# Mutating an antibody against a DUF4176 protein

The target is a DUF4176 domain-containing protein from Eubacteriales bacteria.

Target sequence: MKSLIPAGSIVLLKNAVKRLMVIGVLQQKHSETANGIPAVYDYIGVPYPEGYIGADSAFLFNHEDIKDIVFTGFEDEEREGFLEILSTVYDSARETAEKEADETKEADETK

Its binding site combines loop residues (Lys14 to Lys18, Pro49, Glu50, Ile53), strand residues (Leu20, Pro47, Phe59) and the helical Asp56 and Ser57. The binder is an antibody Fv, made of the variable domains of a heavy chain (HC) and a light chain (LC).

Starting sequences: VH: QVQLVESGGGVVQPGGSLRLSCAASGFTFSRYHMHWVRQVPGKGLEWVAIIRVDPSDKYYADSVQGRFTISRDNSKKTLFLRMNSLRAEDTAVYYCAKAILGTLTIEYWGQGTLVTVSS VL: DIQMTQSPSTLSASVGDRVTITCRASQGVLFFVAWYQQKPGKAPKLLIYKASILQSGVPSRFSGSGSGTEFTLTITSLQPEDFATYYCQQSFFGNTFGQGTKVEIK

The predicted pose of the binder on its target:
């Protein structure tokens, strides 16, 4: 798992002028799928300083999109444990989705 | 109440340089992000640059990156645009603009100053 | 490299009409869109910011909506002073203006 920055961090994305506050990590976007697997983004953020003001205020992005880390959020052992669990759940979900996609592909070919 | 007065426009040859100034009054200048926006006469608006309340925090449109420098003097309540390596396509009216407090959104515009780049 | 595309480029309307102008961003910009009105020989005037917030002193017949990539400016009862050019602008990825929509008398 890449070294993700913590929730509560404030970042500036490449080519952006608006800062974001990270409010979550390893977020699935269910409206975007590839081979039956929802797209996974490293982060979900909200505008800084406005914060969360509704579903339309959230922005999904990846670590590679970050230009500057303006402020690094709080880190501790609880956070590290959470990331370990989340990583395991994500890997299991990917394996399941890939198995289901392979089964669908085989069924279509048999028809 | 809020006033933004641009100056320093004029005719310059390609490859030349020019410095625009914008005198601000009617608000606490140092608390606001400031912009330059340009408009070719009869054409649409093109954003040029922003300088935030921290004067080192600047961003430029791709079309002017490396050639133009935005700066501010908070004690003199003045915004500047230094334009180097000018090209024909830089010919436009240049507006100084003030953002809404705490946002990047332009609220007030000056009257503009015309820059003409021609030989 | 974000683009803002306005539609239509020109709009013919009569006093009293409902006018709708749309703006599409090439990437999501959340709600960081503003709308400006410009009359010939004048500087632009802010109408709407953060997609839907009406600027002080702007008549209530103006409204804005949208988020992400699709944004709309609406004039519910067009007045003679509303014949002008309208611009959208995003302020999330740098700043980008749309190409403008000229509203003309029919």
């Amino acid at each position: 798992m890449k070294s993700l920055i913590p929730a509560g961090s404030i970042v500036l994305l490449k080519n952006a002028v608006k800062r974001l506050m990270v409010i979550g990590v390893l977020q699935q976007k269910h409206s975007e799928t590839a081979n039956g697997i929802p797209a996974v983004y490293d982060y979900i953020g909200v505008p800084y300083p406005e914060g969360y003001i509704g579903a339309d205020s959230a922005f999904l992005f990846n670590h590679e999109d970050i230009k500057d880390i303006v402020f690094t959020g709080f880190e501790d052992e609880e956070r590290e444990g959470f990331l370990e669990i989340l990583s395991t759940v994500y890997d299991s979900a990917r394996e399941t989705a890939e198995k289901e996609a392979d089964e669908t592909k085989e069924a279509d070919e048999t028809k | 109440q809020v006033q933004l007065v641009e100056s320093g426009g004029g005719v310059v040859q390609p490859g030349g340089s020019l410095r625009l100034s914008c005198a601000a009054s009617g608000f606490t200048f140092s608390r606001y992000h400031m912009h330059w926006v340009r408009q070719v006469p009869g054409k649409g608006l093109e954003w040029v640059a922003i300088i935030r309340v921290d004067p080192s925090d600047k961003y430029y449109a791709d079309s002017v990156q490396g050639r133009f420098t935005i700066s501010r003097d908070n004690s003199k309540k003045t915004l500047f645009l230094r334009m180097n390596s000018l090209r024909a396509e830089d010919t436009a009216v240049y507006y100084c603009a003030k953002a809404i407090l705490g946002t990047l959104t332009i609220e007030y515009w000056g009257q503009g100053t015309l820059v003409t780049v021609s030989s | 490299d974000i683009q803002m595309t306005q539609s239509p480029s020109t709009l013919s309307a009569s006093v009293g009409d409902r006018v709708t102008i749309t703006c599409r961003a090439s990437q999501g910009v959340l709600f960081f869109v503003a709308w400006y009105q410009q009359k010939p020989g004048k500087a632009p005037k802010l109408l709407i910011y953060k997609a839907s917030i009406l600027q002080s002193g702007v008549p209530s017949r103006f409204s804005g909506s949208g988020s992400g990539t699709e944004f709309t400016l609406t004039i519910t009862s067009l007045q003679p002073e509303d014949f002008a050019t309208y611009y959208c602008q995003q302020s999330f990825f740098g700043n980008t203006f749309g190409q403008g929509t000229k509203v003309e008398i029919k």

Binder residues carry an HC or LC label, and numbering runs sequentially along each chain. The structures and binding outcomes here all come from computation rather than measurement. Each round compares a mutation with the reference, meaning the best design so far.

## Round 1: LC F92D

LC Phe92, in CDR-L3, rests against target Lys18, Leu20 and Phe59 and forms backbone hydrogen bonds with Val17 and Lys18. Is the F92D variant a stronger binder than the reference?

Prediction: No, weaker. LC Asp92 cannot be placed reliably, so its contacts are unknown. A small polar side chain probably cannot replace a ring on this largely nonpolar surface.

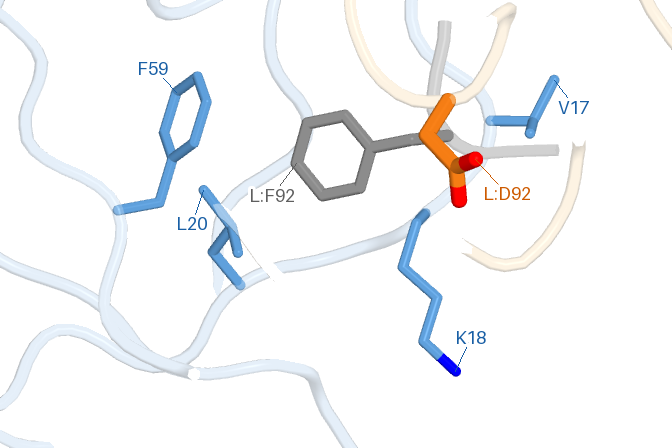
LC F92D, with the old side chain in gray, the new one in orange, and target Val17, Lys18, Leu20 and Phe59 in blue. Here and below, any dashes link polar atoms that lie close in one sampled model; some don't hold up in repeat predictions, and the text doesn't count them.

## Round 2: LC F31Y

LC Phe31, in CDR-L1, lies against target Pro47, Ile53 and Ser57. Does F31Y improve or worsen binding?

Prediction: It improves binding, and the mutation joins the reference. Tyrosine keeps the same partners, while HC Leu104 gains contact with target Lys18. No hydrogen bond appears for the added hydroxyl, so the local contacts leave the gain unexplained.

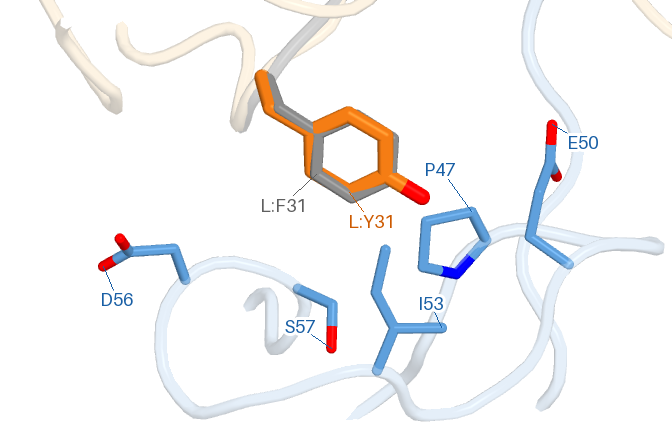
LC F31Y beside target Pro47, Glu50, Ile53, Asp56 and Ser57.

## Round 3: HC T103D

HC Thr103, in CDR-H3, has no lasting contact with the target. Is T103D worth making?

Prediction: Probably, yes. A gain in binding is expected, and the mutation is carried forward. The contacts do not explain it: the new carboxylate lies near target Glu50, a pairing of like charges that would ordinarily be unfavorable.

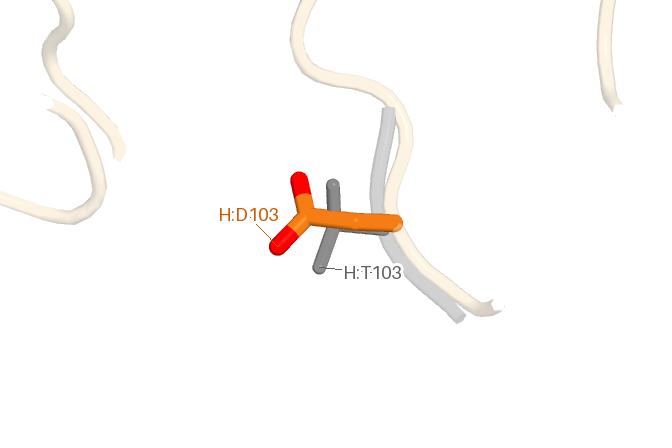
HC T103D, with no target residue close enough to draw.

## Round 4: LC G94P

LC Gly94, in CDR-L3, forms a hydrogen bond with target Asn15, backbone to backbone. Is there any binding penalty from G94P?

Prediction: Yes, a penalty, so glycine stays. Proline touches target Asn15, Ala16 and Val17, but the hydrogen bond disappears and LC Phe93 loses contact with target Phe59. Adding a side chain may disturb the close approach of the backbones, and proline also lacks an amide hydrogen to donate.

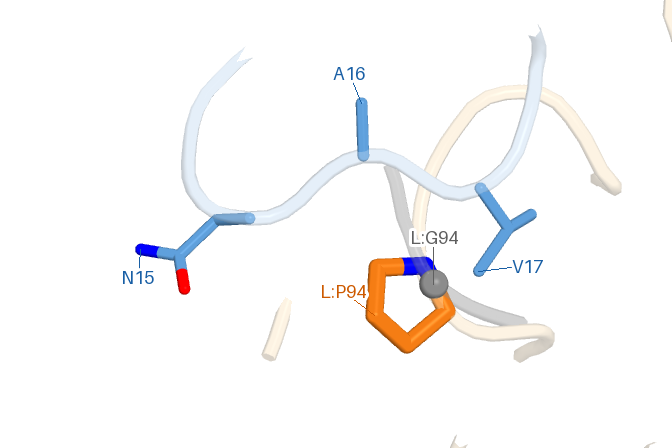
LC G94P next to target Asn15, Ala16 and Val17.

## Round 5: HC D57E

HC Asp57, in CDR-H2, forms a salt bridge with target Arg19. Would one expect the D57E variant to bind less well than the reference?

Prediction: No, comparable binding is expected, and the reference stands. Glutamate makes the same salt bridge, which suggests that the flexible arginine accommodates either length of acid.

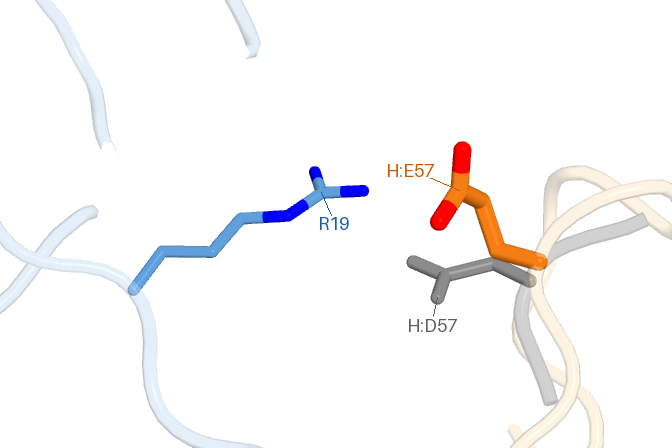
HC D57E with target Arg19.

## Round 6: LC F93T

LC Phe93, in CDR-L3, contacts target Ala16 and Phe59. Does the F93T variant bind more strongly than the reference?

Prediction: No, far more weakly, and phenylalanine is retained. The modelled position of LC Thr93 is too uncertain to assign contacts. A plausible reason for the loss is that short, polar threonine cannot span the two nonpolar target residues as the ring does.

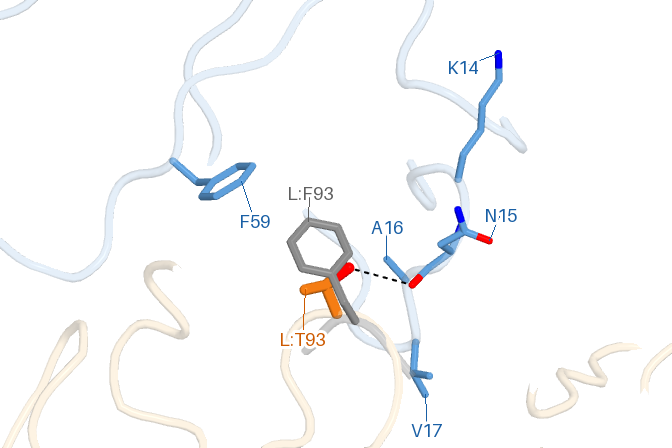
LC F93T among target Lys14, Asn15, Ala16, Val17 and Phe59.

## Round 7: LC L30T

LC Leu30, in CDR-L1, nestles against target Pro47, Ser57 and Phe59. Does L30T help or harm binding?

Prediction: It harms binding greatly and is set aside. Threonine keeps only the contact with target Phe59. Shorter and more polar than leucine, it seems to fill this patch poorly.

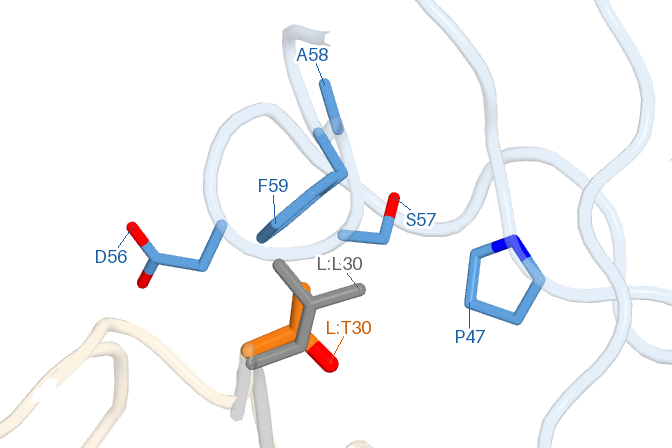
LC L30T facing target Pro47, Asp56, Ser57, Ala58 and Phe59.

## Round 8: LC Y31N

LC Tyr31, acquired in round 2, covers target Pro47, Ile53 and Ser57. Would Y31N be a worthwhile change?

Prediction: Probably not; binding is expected to fall sharply, so tyrosine stays. Asparagine only grazes target Ile53, and the framework residue LC Ser67 loses its hydrogen bond to target Asp56. Since phenylalanine and tyrosine both cover the patch, the aromatic ring is likely what matters.

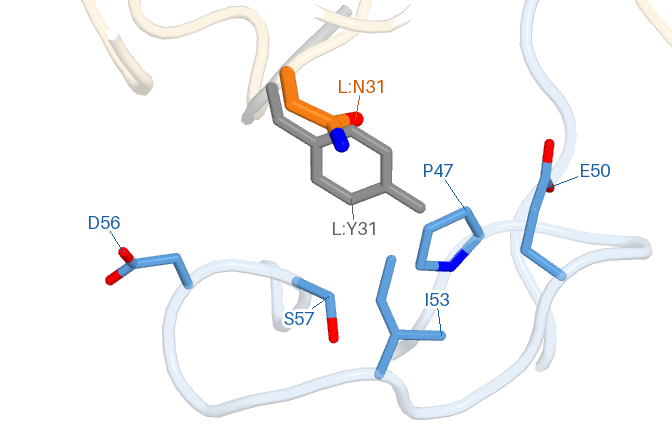
LC Y31N with target Pro47, Glu50, Ile53, Asp56 and Ser57.

## Round 9: HC I100L

HC Ile100 sits in CDR-H3 without consistently touching the target. Does I100L cost any binding?

Prediction: No cost, and no bonus either, so the reference is unchanged. Leucine also makes no stable contact, and exchanging similar nonpolar side chains here presumably leaves the interface as it is.

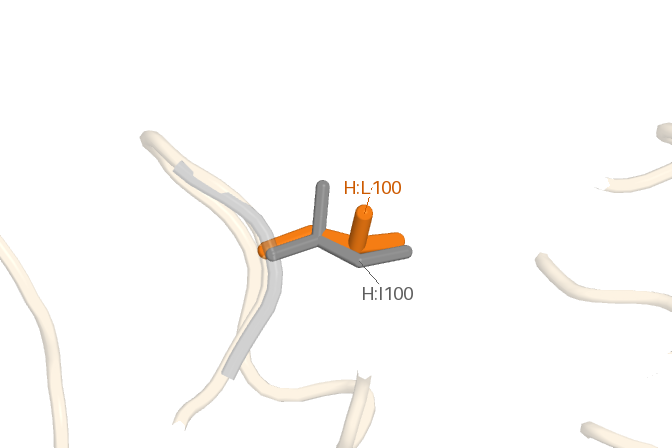
HC I100L, with no target residue within drawing range.

## Round 10: HC R52Q

HC Arg52, in CDR-H2, hydrogen-bonds to the backbone of target Val17 and lies near the similarly charged target Arg19. Should one anticipate weaker binding from R52Q?

Prediction: No, similar binding is anticipated, and arginine remains. Glutamine preserves the hydrogen bond and removes the pairing of positive charges. Any repulsion there appears to cost little.

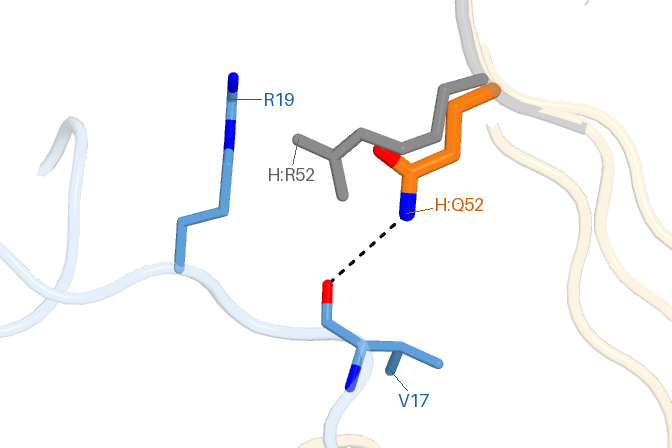
HC R52Q near target Val17 and Arg19.

## Round 11: LC N95F

LC Asn95, in CDR-L3, just brushes target Val17. Is the N95F variant a tighter binder than the reference?

Prediction: Yes, tighter, and it becomes the new reference. Phenylalanine settles against target Val17, which HC Tyr59 and HC Leu104 also contact. The gain probably comes from enclosing the valine more fully in nonpolar side chains.

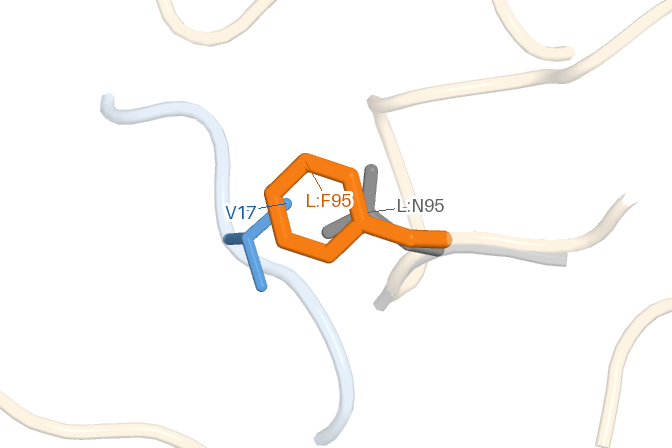
LC N95F beside target Val17.

## Round 12: LC G94W

LC Gly94 still makes its backbone hydrogen bond with target Asn15. Is binding better or worse with G94W?

Prediction: Far worse, and glycine is kept. Like proline, tryptophan touches target Asn15, Ala16 and Val17 but forfeits the hydrogen bond. Tryptophan does have a backbone amide hydrogen, so the shared problem is more likely crowding, or a loop shape that suits glycine.

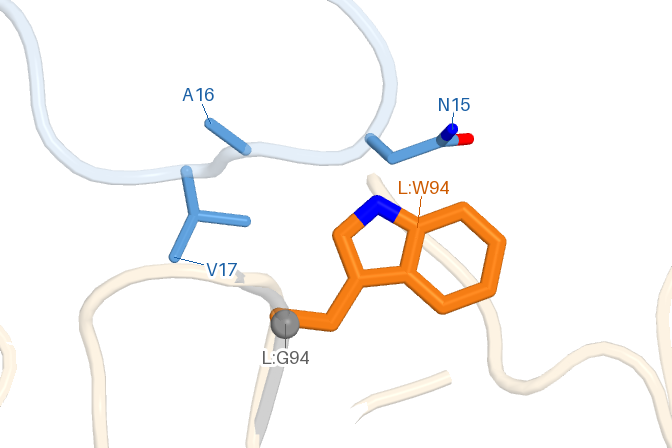
LC G94W alongside target Asn15, Ala16 and Val17.

## Round 13: LC L30H

LC Leu30 spans target Pro47, Ser57 and Phe59. Is L30H worth adopting?

Prediction: Probably not; a large drop in binding is expected, and leucine stays. Histidine keeps target Phe59 and hydrogen-bonds to the backbone of Asp56, but gives up Pro47 and Ser57. LC Tyr31 also loses target Pro47, and LC Phe92 loses its backbone bond to target Lys18. The new polar contact apparently cannot repay the disrupted packing.

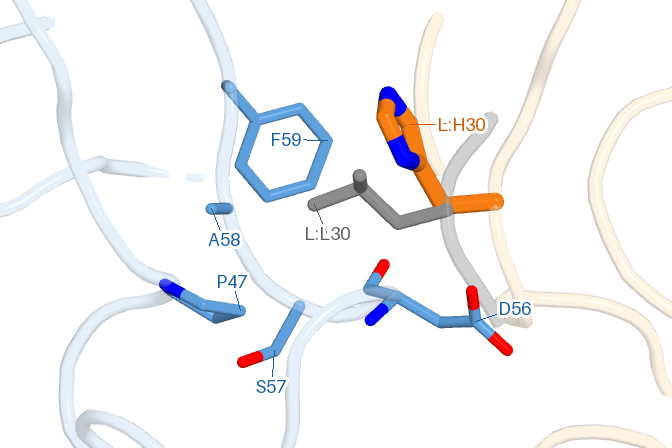
LC L30H among target Pro47, Asp56, Ser57, Ala58 and Phe59.

## Round 14: LC Q55H

LC Gln55, in CDR-L2, has no regular partner on the target. Does Q55H carry a binding penalty?

Prediction: None, nor any benefit, so the reference holds. Histidine finds no partner either, suggesting that this position lies outside the working interface.

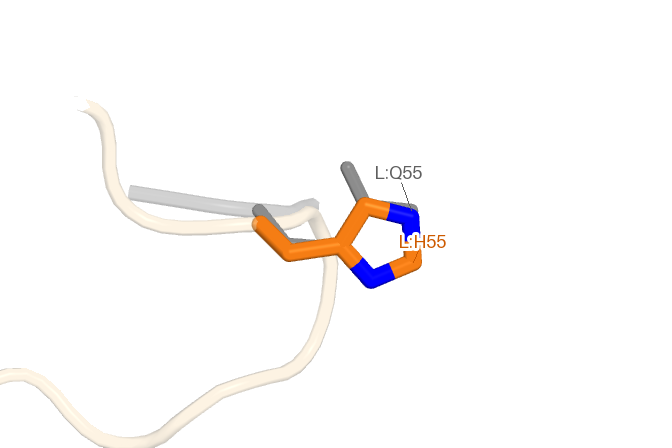
LC Q55H, with no target residue near enough to show.

## Round 15: HC R52Y

HC Arg52 donates a hydrogen bond to the backbone of target Val17. Would the R52Y variant be expected to bind less well than the reference?

Prediction: No, about equally well, and the mutation is not adopted. Tyrosine bonds to the same target backbone. As with glutamine, the positive charge seems dispensable.

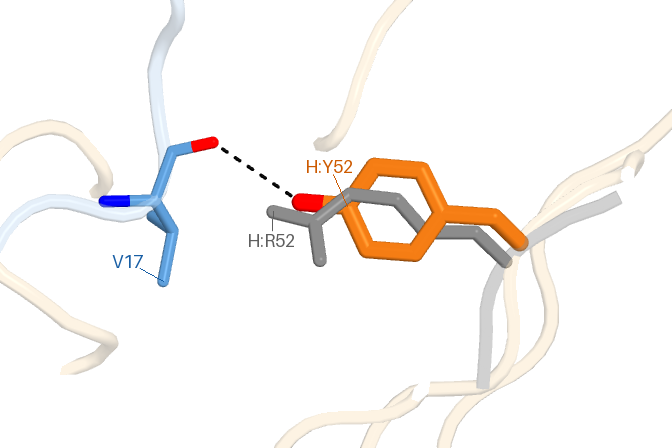
HC R52Y next to target Val17.

## Round 16: LC F92S

LC Phe92 pairs its backbone with target Val17 and Lys18 while leaning on Lys18, Leu20 and Phe59. Does F92S give a stronger binder than the reference?

Prediction: No, a much weaker one, so phenylalanine remains. LC Ser92 has no dependable modelled position. Because neutral serine and charged aspartate both lose ground, the missing ring is a likelier common cause than charge.

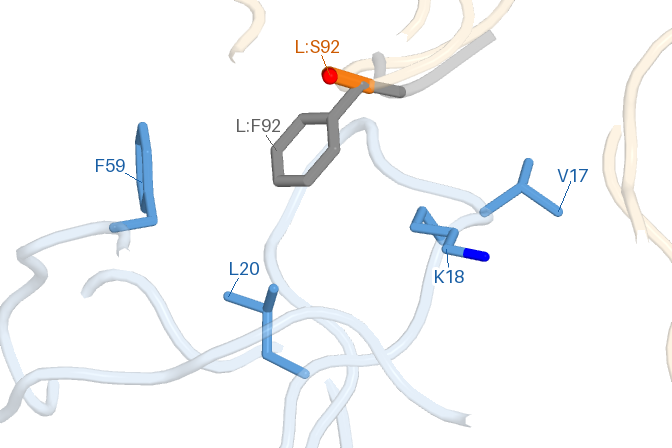
LC F92S with target Val17, Lys18, Leu20 and Phe59.

## Round 17: LC L30I

LC Leu30 sits against target Pro47, Ser57 and Phe59. Does L30I strengthen or weaken binding?

Prediction: Neither; it looks neutral, and the reference keeps leucine. Isoleucine retains the same partners, although LC Phe92 loses its backbone bond to target Lys18. Histidine loses that bond too, so its large penalty more plausibly reflects poor nonpolar packing, as with threonine.

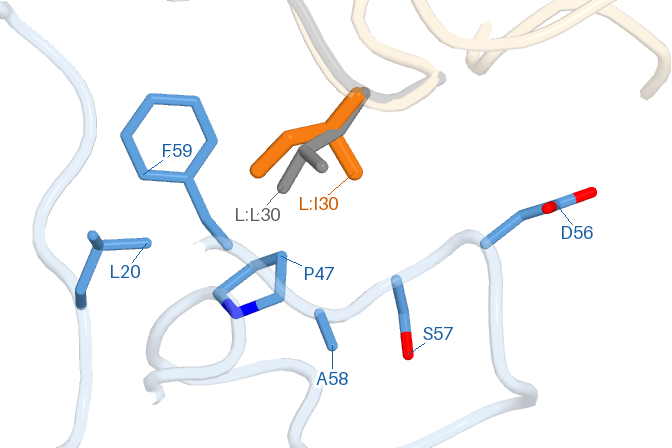
LC L30I facing target Leu20, Pro47, Asp56, Ser57, Ala58 and Phe59.

## Round 18: HC R52F

HC Arg52 meets the target through its hydrogen bond to the Val17 backbone. Is there anything to gain from R52F?

Prediction: Not for binding; no change is expected, and arginine stays. Phenylalanine cannot make the hydrogen bond and only skims target Val17. This suggests that the bond itself contributes little.

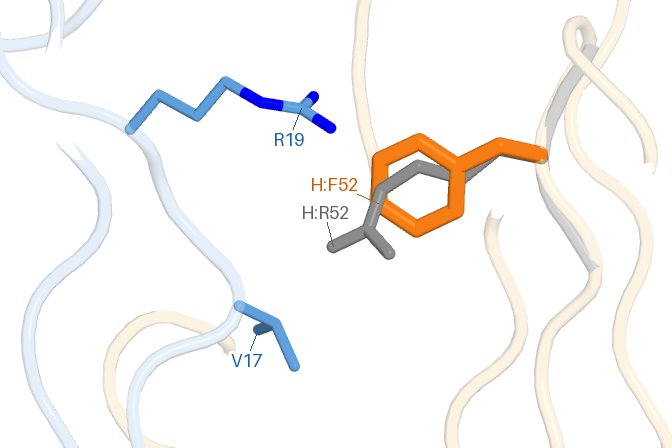
HC R52F near target Val17.

## The resulting design

The best design carries LC F31Y + HC T103D + LC N95F. It is predicted to bind far better than the starting antibody, with moderate confidence in the modelled interface.

Final sequences: VH: QVQLVESGGGVVQPGGSLRLSCAASGFTFSRYHMHWVRQVPGKGLEWVAIIRVDPSDKYYADSVQGRFTISRDNSKKTLFLRMNSLRAEDTAVYYCAKAILGDLTIEYWGQGTLVTVSS VL: DIQMTQSPSTLSASVGDRVTITCRASQGVLYFVAWYQQKPGKAPKLLIYKASILQSGVPSRFSGSGSGTEFTLTITSLQPEDFATYYCQQSFFGFTFGQGTKVEIK

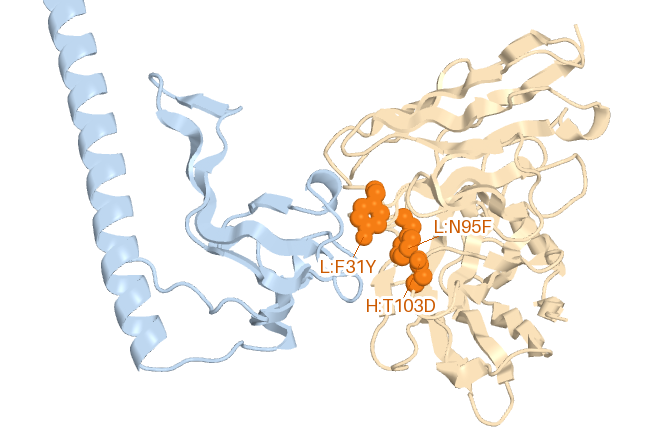
The final complex, with the target in pale blue, the binder in pale orange and the side chains that differ from the start as orange spheres.

## What this target wants from a binder

The predictions favor an interface carried mainly by nonpolar and aromatic side chains of the light chain. In CDR-L1, that means leucine or isoleucine at LC 30, against target Pro47, Ser57 and Phe59, and a ring at LC 31, preferably tyrosine, over Pro47, Ile53 and Ser57. In CDR-L3, they favor phenylalanine at LC 92 and LC 93, around target Phe59, and at LC 95, against Val17. Glycine at LC 94 preserves the backbone bond to target Asn15.

Aspartate is favored over threonine at HC 103, for reasons the contacts do not reveal. HC 52 accepts varied side chains, and the substitutions tried at HC 57, HC 100 and LC 55 look neutral. LC Phe32, LC Lys50, LC Ser67, HC Tyr59 and HC Leu104 also contact the target, but their importance is untested.

The predictions argue against small polar residues at LC 30, 31, 92 and 93, histidine at LC 30, and proline or tryptophan at LC 94. They favor covering the target's nonpolar surface while leaving the CDR-L3 backbone free to pair with the target loop.